An isoleucine on an exposed β-strand sits at the center of this binding site on the PB1 domain of Drosophila melanogaster atypical protein kinase C. A 77-residue minibinder pairs its second strand with that target strand, lays its third helix alongside, and reaches the neighboring surface with its N-terminal loop.

Target sequence: SITVKTAYNGQIIITTINKNISYEELCYEIRNICRFPLDQPFTIKWVDEENDPCTISTKMELDEAIRLYEMNFDSQLVIHVFPN

Starting binder sequence: QLDLSPNVNRRIVRYLRKALANATEAEFAKGPPLQIPAPEENGGGEEEGGPPVTVIVRVRSREDALLIYEKAKASLQ

Folding the sequences together gives this model.
């Protein structure tokens, strides 16, 4: 499992995700974490090693974030959530 | 490592140790998320940087609870 720190609304929520998680599953988890209704759009950005935000909006972008997390031996995946 | 303050990491370790000792797998699979409020210590007497935030730990299995416990414990060593 991958340790995730999700920052939203003055909270840091620490969860775990499976490295094989789909983008749709990630969005479902984020909705539950942030208590968003089903019709609330939002943007997910992860923070790379240089502290730069990188959008996750597709399966390909999610797979790249996880690949870099594992390649860099990161201890946690830092995500910021922005309701649209 | 969880990259949190030592005070927050100590609270995570303490809370998860008790949860792991007392909870069954069924309770982890169905139970509510474990919530560990971060202490809000203003800058009056403690050397804690950054703004106060609430830290919440949400795990759904004993395996994931152990993972977070071990990372928080490693952050203190």

All structures and effects on binding here come from a structure prediction model, so they are plausible estimates and not measurements. Every replacement is in the binder, and each variant is compared with the running best, initially the starting design.

Replacing L with D at position 2, in the N-terminal loop, leaves predicted binding essentially unchanged. The leucine's backbone hydrogen-bonds to target K5 and Q76, which the aspartate only grazes. Binder Q1 and D3 also lose hydrogen bonds, but new packing of binder L4 on target K5 and binder L67 on target I2 may compensate. The replacement is not kept.

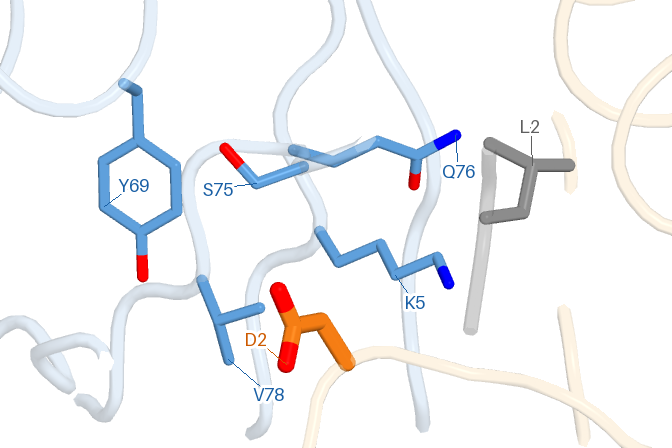
L to D at position 2 near target K5, S75, Q76 and V78, with the old binder overlaid on the new pose, the old side chain gray, the new one orange and target residues blue. In every panel, a dashed line is a polar contact in that particular model; only those that persist from model to model count as bonds in the text.

V to K at position 57, in the second strand, is predicted to weaken binding greatly. The valine rests against target I14, the central isoleucine, and with lysine the binder can no longer be placed reliably. A long, charged side chain probably fits poorly against this hydrophobic surface.

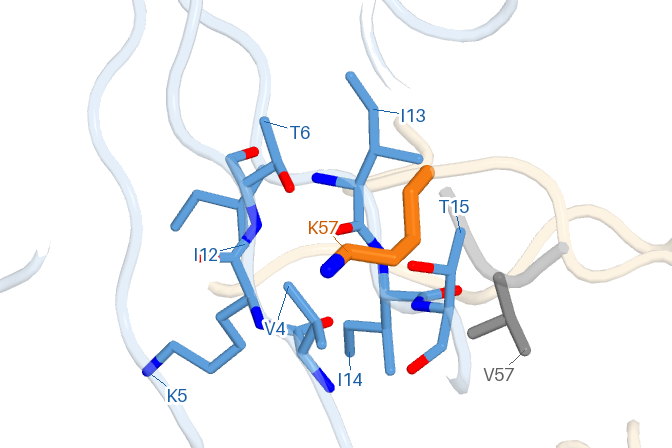
V to K at position 57, overlaid on the earlier pose, near target K5, I12, I13 and I14.

G to M at position 31, in a loop, is predicted to strengthen binding. Neither residue makes a lasting contact with the target. Elsewhere, binder K71 gains packing against target S75, while binder V55 and R58 lose theirs against target I14 and I13, respectively. These shifts do not readily explain the gain. The variant becomes the running best.

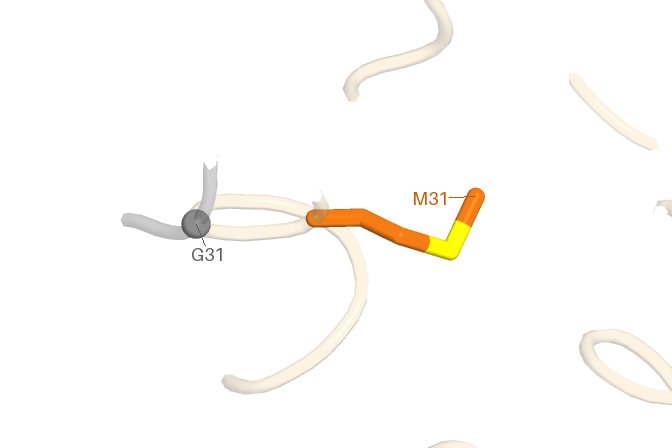
G to M at position 31, with no target residue near enough to show.

With R to K at position 58, in the second strand, predicted binding stays about the same. Lysine preserves the backbone pairing with target I14 but lacks the arginine's salt bridge to target E29, which suggests that the bridge adds little. The running best keeps arginine.

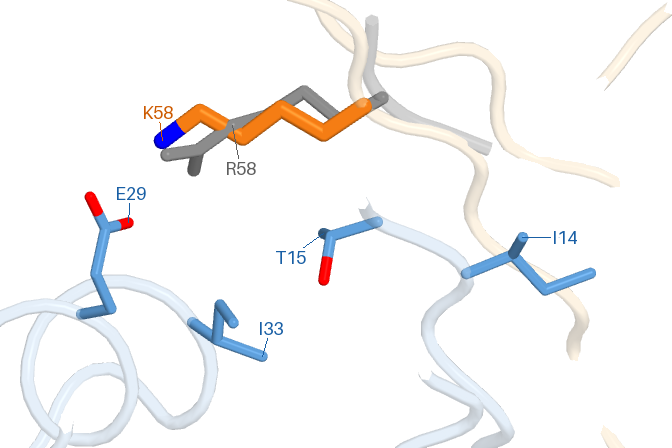
R to K at position 58, beside target I14, T15, E29 and I33.

D to P at position 3 is predicted to stabilize the complex. In the running best the aspartate only brushes target K5 and Q76, and proline likewise just brushes K5. The larger changes lie elsewhere: binder L2 now packs against target V78, binder I68 reaches target T15, and binder Q1 trades its hydrogen bond with target S75 for one to the backbone of target D48. Binder D64 and K71 lose contacts with target S1 and T3, respectively. Proline restricts the backbone and may hold the loop in a shape that seats the neighboring leucine. It is carried forward along with M31.

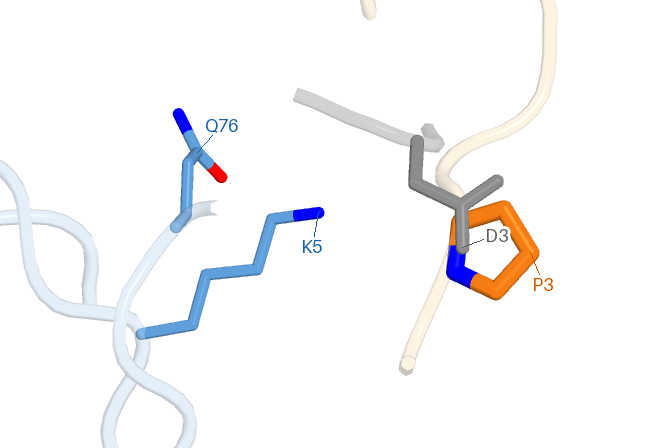
D to P at position 3, beside target K5 and Q76.

Combining L to K at position 2 with V to F at position 57 has a strongly negative predicted effect. The leucine lies against target V78 and the valine against target I14, whereas the variant has no dependable bound arrangement. Charge at the first site or bulk at the second could be responsible, and the pair does not separate them.

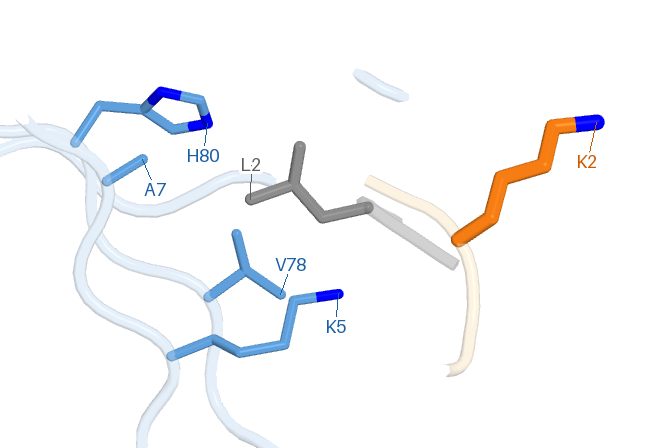
L to K at position 2, near target K5, A7, V78 and H80.

I to L at position 68, in the third helix, sharply reduces predicted binding. Isoleucine covers target I14, T15 and T16, while leucine exchanges T15 for T3. The binder's N-terminal loop also gives up its contacts with target D48 and V78 and the hydrogen bond from L2 to target K5. Since the two side chains are equal in size and similarly hydrophobic, the position of the branch seems to matter.

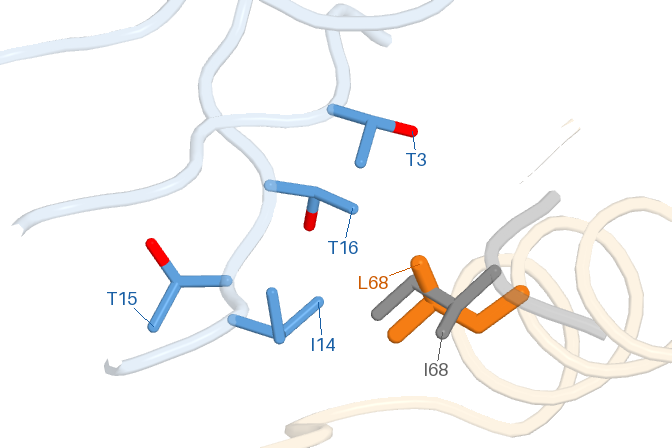
I to L at position 68, against target T3, I14, T15 and T16.

For E to G at position 46, the predicted effect is neutral. This loop position has no persistent target contact with either residue, consistent with its tolerating the loss of a charged side chain. The running best stays as it is.

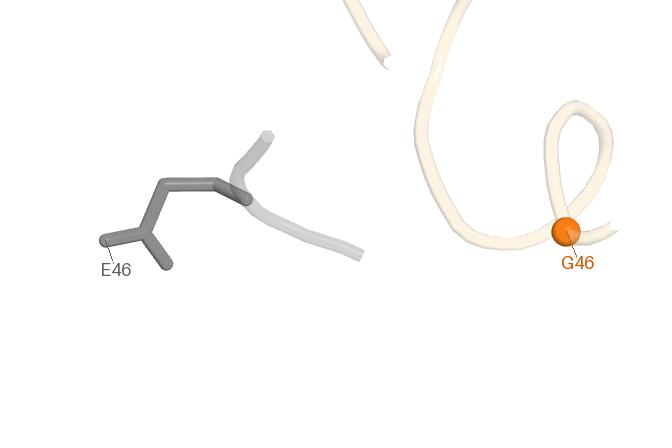
E to G at position 46, with the old binder overlaid on the new pose and no target residue in range.

L to Y at position 4 is predicted to destabilize the complex severely. The leucine packs against target K5, a residue whose long hydrocarbon stem can support nonpolar contact. With tyrosine, no convincing placement of the binder emerges, perhaps because the larger, rigid ring cannot fit in the same space.

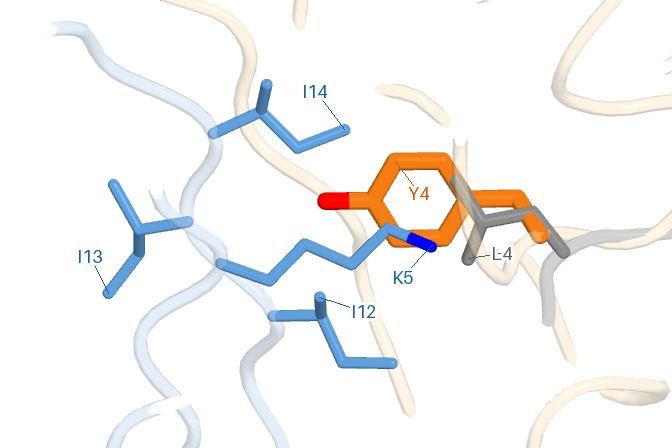
L to Y at position 4, overlaid on the earlier pose, near target K5, I12, I13 and I14.

Predicted binding is greatly reduced by L to D at position 67, in the third helix. Leucine lies across target S1, I2 and T3, and aspartate offers only a hydrogen bond to T3 in exchange. Binder L2 also loses its hold on target K5 and V78. The polar contact apparently cannot repay the lost packing and the cost of drawing a carboxylate out of water.

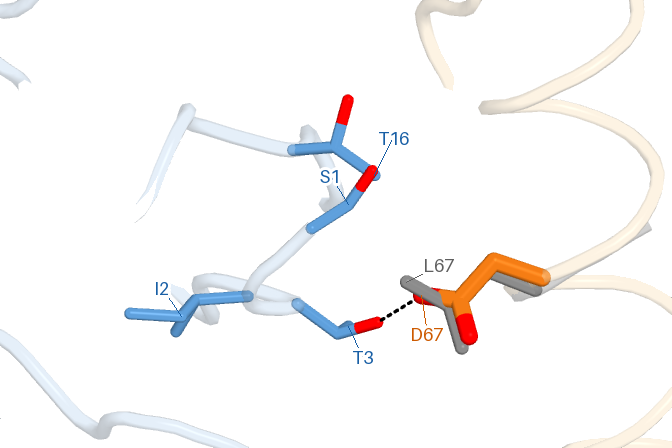
L to D at position 67, beside target S1, I2, T3 and T16.

L to S at position 2 is predicted to weaken binding. Serine retains the backbone hydrogen bond to target K5 but loses the packing against target V78, and renewed contact between binder V55 and target I14 does not make up for it. The earlier aspartate here may have been tolerated because the starting design had no V78 packing to lose.

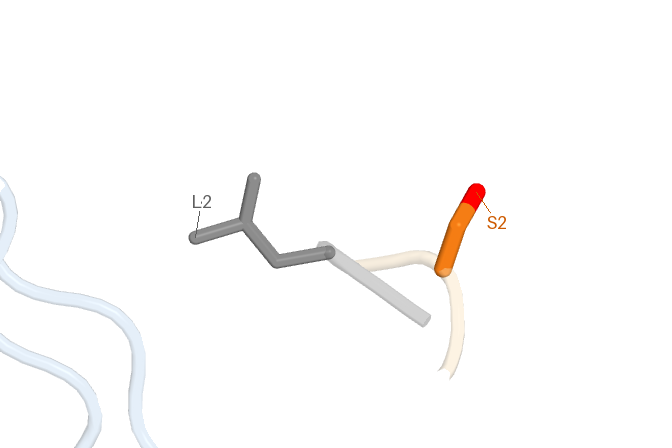
L to S at position 2, with the old binder overlaid on the new pose and no target residue near enough to draw.

I to F at position 56, in the second strand, has a large negative predicted effect. Both residues pack against target Q11 and I13 and pair through the backbone with target I12 and I14. Only the hydrogen bond from binder Q1 to target D48 disappears, so the contacts leave the size of the drop unexplained. A β-branched side chain may simply suit this strand position better than a ring.

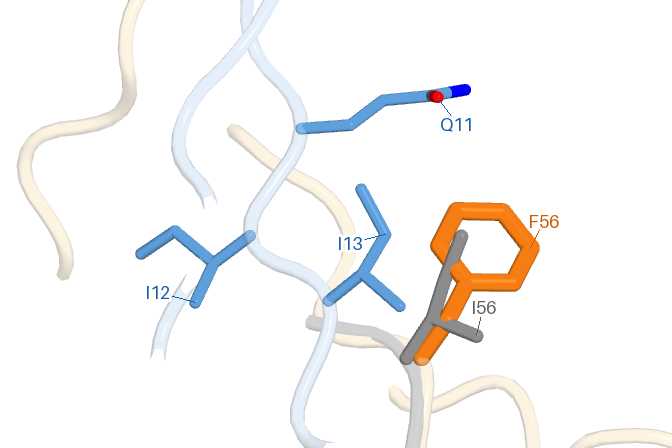
I to F at position 56, over target Q11, I12 and I13.

Together, T to L at position 54 and R to T at position 58 are predicted to weaken binding substantially. The backbone pairing survives, with target G10 and I12 at the first position and target I14 at the second. The N-terminal loop shifts, however: binder Q1 and L2 lose their contacts with target D48, K5 and V78, while binder P3 and L4 settle against target Q76 and I14. That rearrangement may contribute, but neither replacement can be blamed alone.

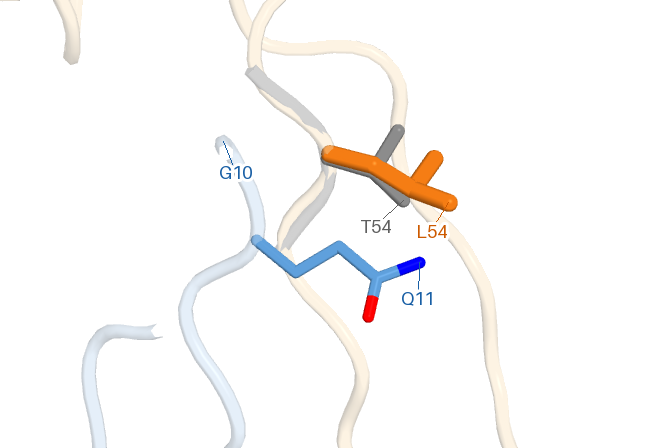
T to L at position 54, beside target G10 and Q11.

A variant with R to H at position 58 and L to F at position 67 is predicted to destabilize the complex markedly. Histidine keeps the backbone pairing with target I14 and adds packing against target T15. Phenylalanine keeps target S1 and T3 while trading I2 for T16. Binder Q1 and L2 again let go of target D48, K5 and V78, so the local gains may come at the loop's expense. The share of each replacement is unknown.

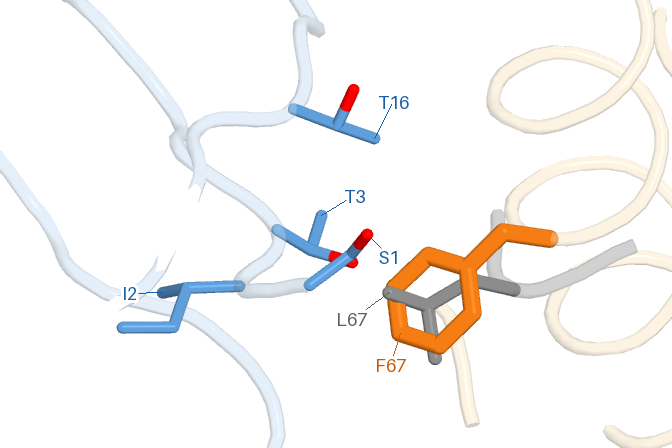
L to F at position 67, beside target S1, I2, T3 and T16.

Pairing I to L at position 56 with K to N at position 71 reduces predicted binding. Leucine maintains the strand pairing and the contact with target I13 but no longer packs against target Q11. In the third helix, the lysine hydrogen-bonds to the backbone of target F73 and leans on target Q76, whereas the shorter asparagine bonds to the backbone of target S75. Either loss of packing could account for the result, despite a new contact between binder L2 and target I12.

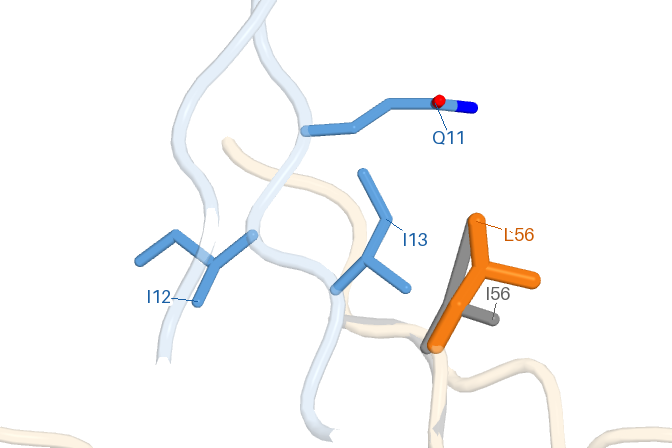
I to L at position 56, over target Q11, I12 and I13.

Pairing K to E at position 18 with D to N at position 64 improves predicted binding. Position 18, in the first helix, has no regular target contact before or after. In the third helix, asparagine hydrogen-bonds to and packs against target T16, just as aspartate does. New packing appears between binder L2 and target I12, binder V53 and target G10, and binder L67 and target T16. A neutral amide may be easier to bury than a carboxylate, although neither replacement is tested alone. Both enter the running best.

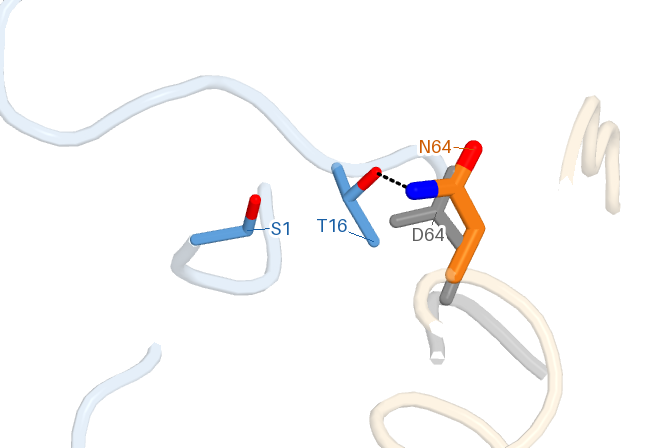
D to N at position 64, beside target S1 and T16.

The predicted effect of V to K at position 55, in the second strand, is strongly negative. Valine makes only glancing contact with target I12 and I14, and lysine only with I12, while binder L4 gains packing against I14. Such small changes do not explain the outcome. The valine may support the binder's own strand, or a charge may be unwelcome so near the target's isoleucines.

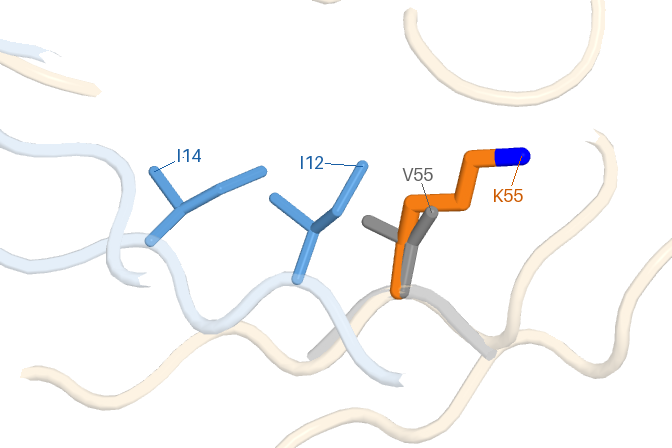
V to K at position 55, near target I12 and I14.

R to M at position 60, in a loop, is predicted to weaken binding. The arginine forms a salt bridge with target E29 in the starting design, but it has no lasting target contact in the running best, and neither does methionine. The recently gained packing of binder L2, V53 and L67 against target I12, G10 and T16 disappears. The effect therefore looks indirect, perhaps acting through loop shape or longer-range attraction between charges.

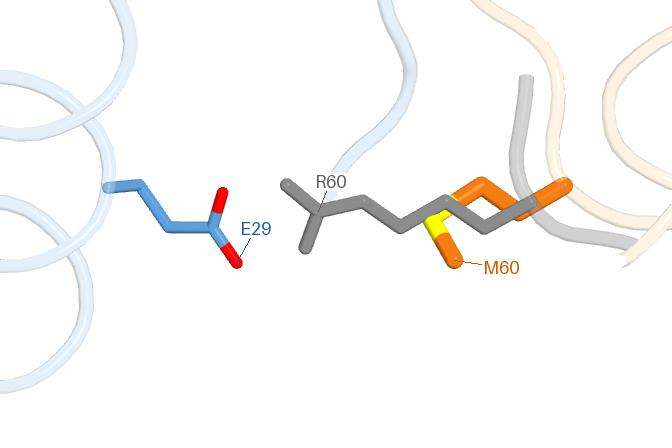
R to M at position 60, near target E29.

The best design overall carries D to P at position 3, K to E at position 18, G to M at position 31 and D to N at position 64. Its predicted binding is greatly improved over the start, and its interface is modelled with confidence.

Final binder sequence: QLPLSPNVNRRIVRYLREALANATEAEFAKMPPLQIPAPEENGGGEEEGGPPVTVIVRVRSRENALLIYEKAKASLQ

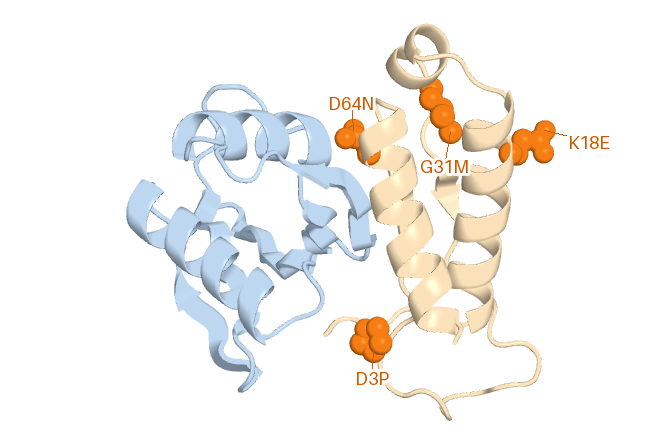
The whole final complex, with the target pale blue, the binder pale orange and the side chains that differ from the start as orange spheres.

Against this target, the predictions favor a binder strand whose backbone at positions 54, 56 and 58 pairs with target G10, I12 and I14. Compact, β-branched hydrophobic residues suit this stretch: valine at 55, isoleucine at 56 over target Q11 and I13, and valine at 57 against target I14. Position 58 accepts arginine or lysine. In the third helix, they favor leucine at 67 near the target's N-terminus, isoleucine at 68 across target I14 to T16, and a hydrogen-bonding partner for target T16 at 64, where asparagine does well in combination with glutamate at 18. The binder's N-terminal loop does best with proline at 3 between two leucines, L2 against target I12 and V78 and L4 against target K5. Methionine at 31 and arginine at 60 are also preferred, though neither holds a steady contact in the best design.

The predictions argue against putting lysine at 55 or 57 or aspartate at 67, introducing aromatic rings at 4 or 56, and shrinking the leucine at 2 once it reaches target V78. Even leucine in place of isoleucine at 68 is disfavored, which suggests that this surface selects for side-chain shape as well as hydrophobicity.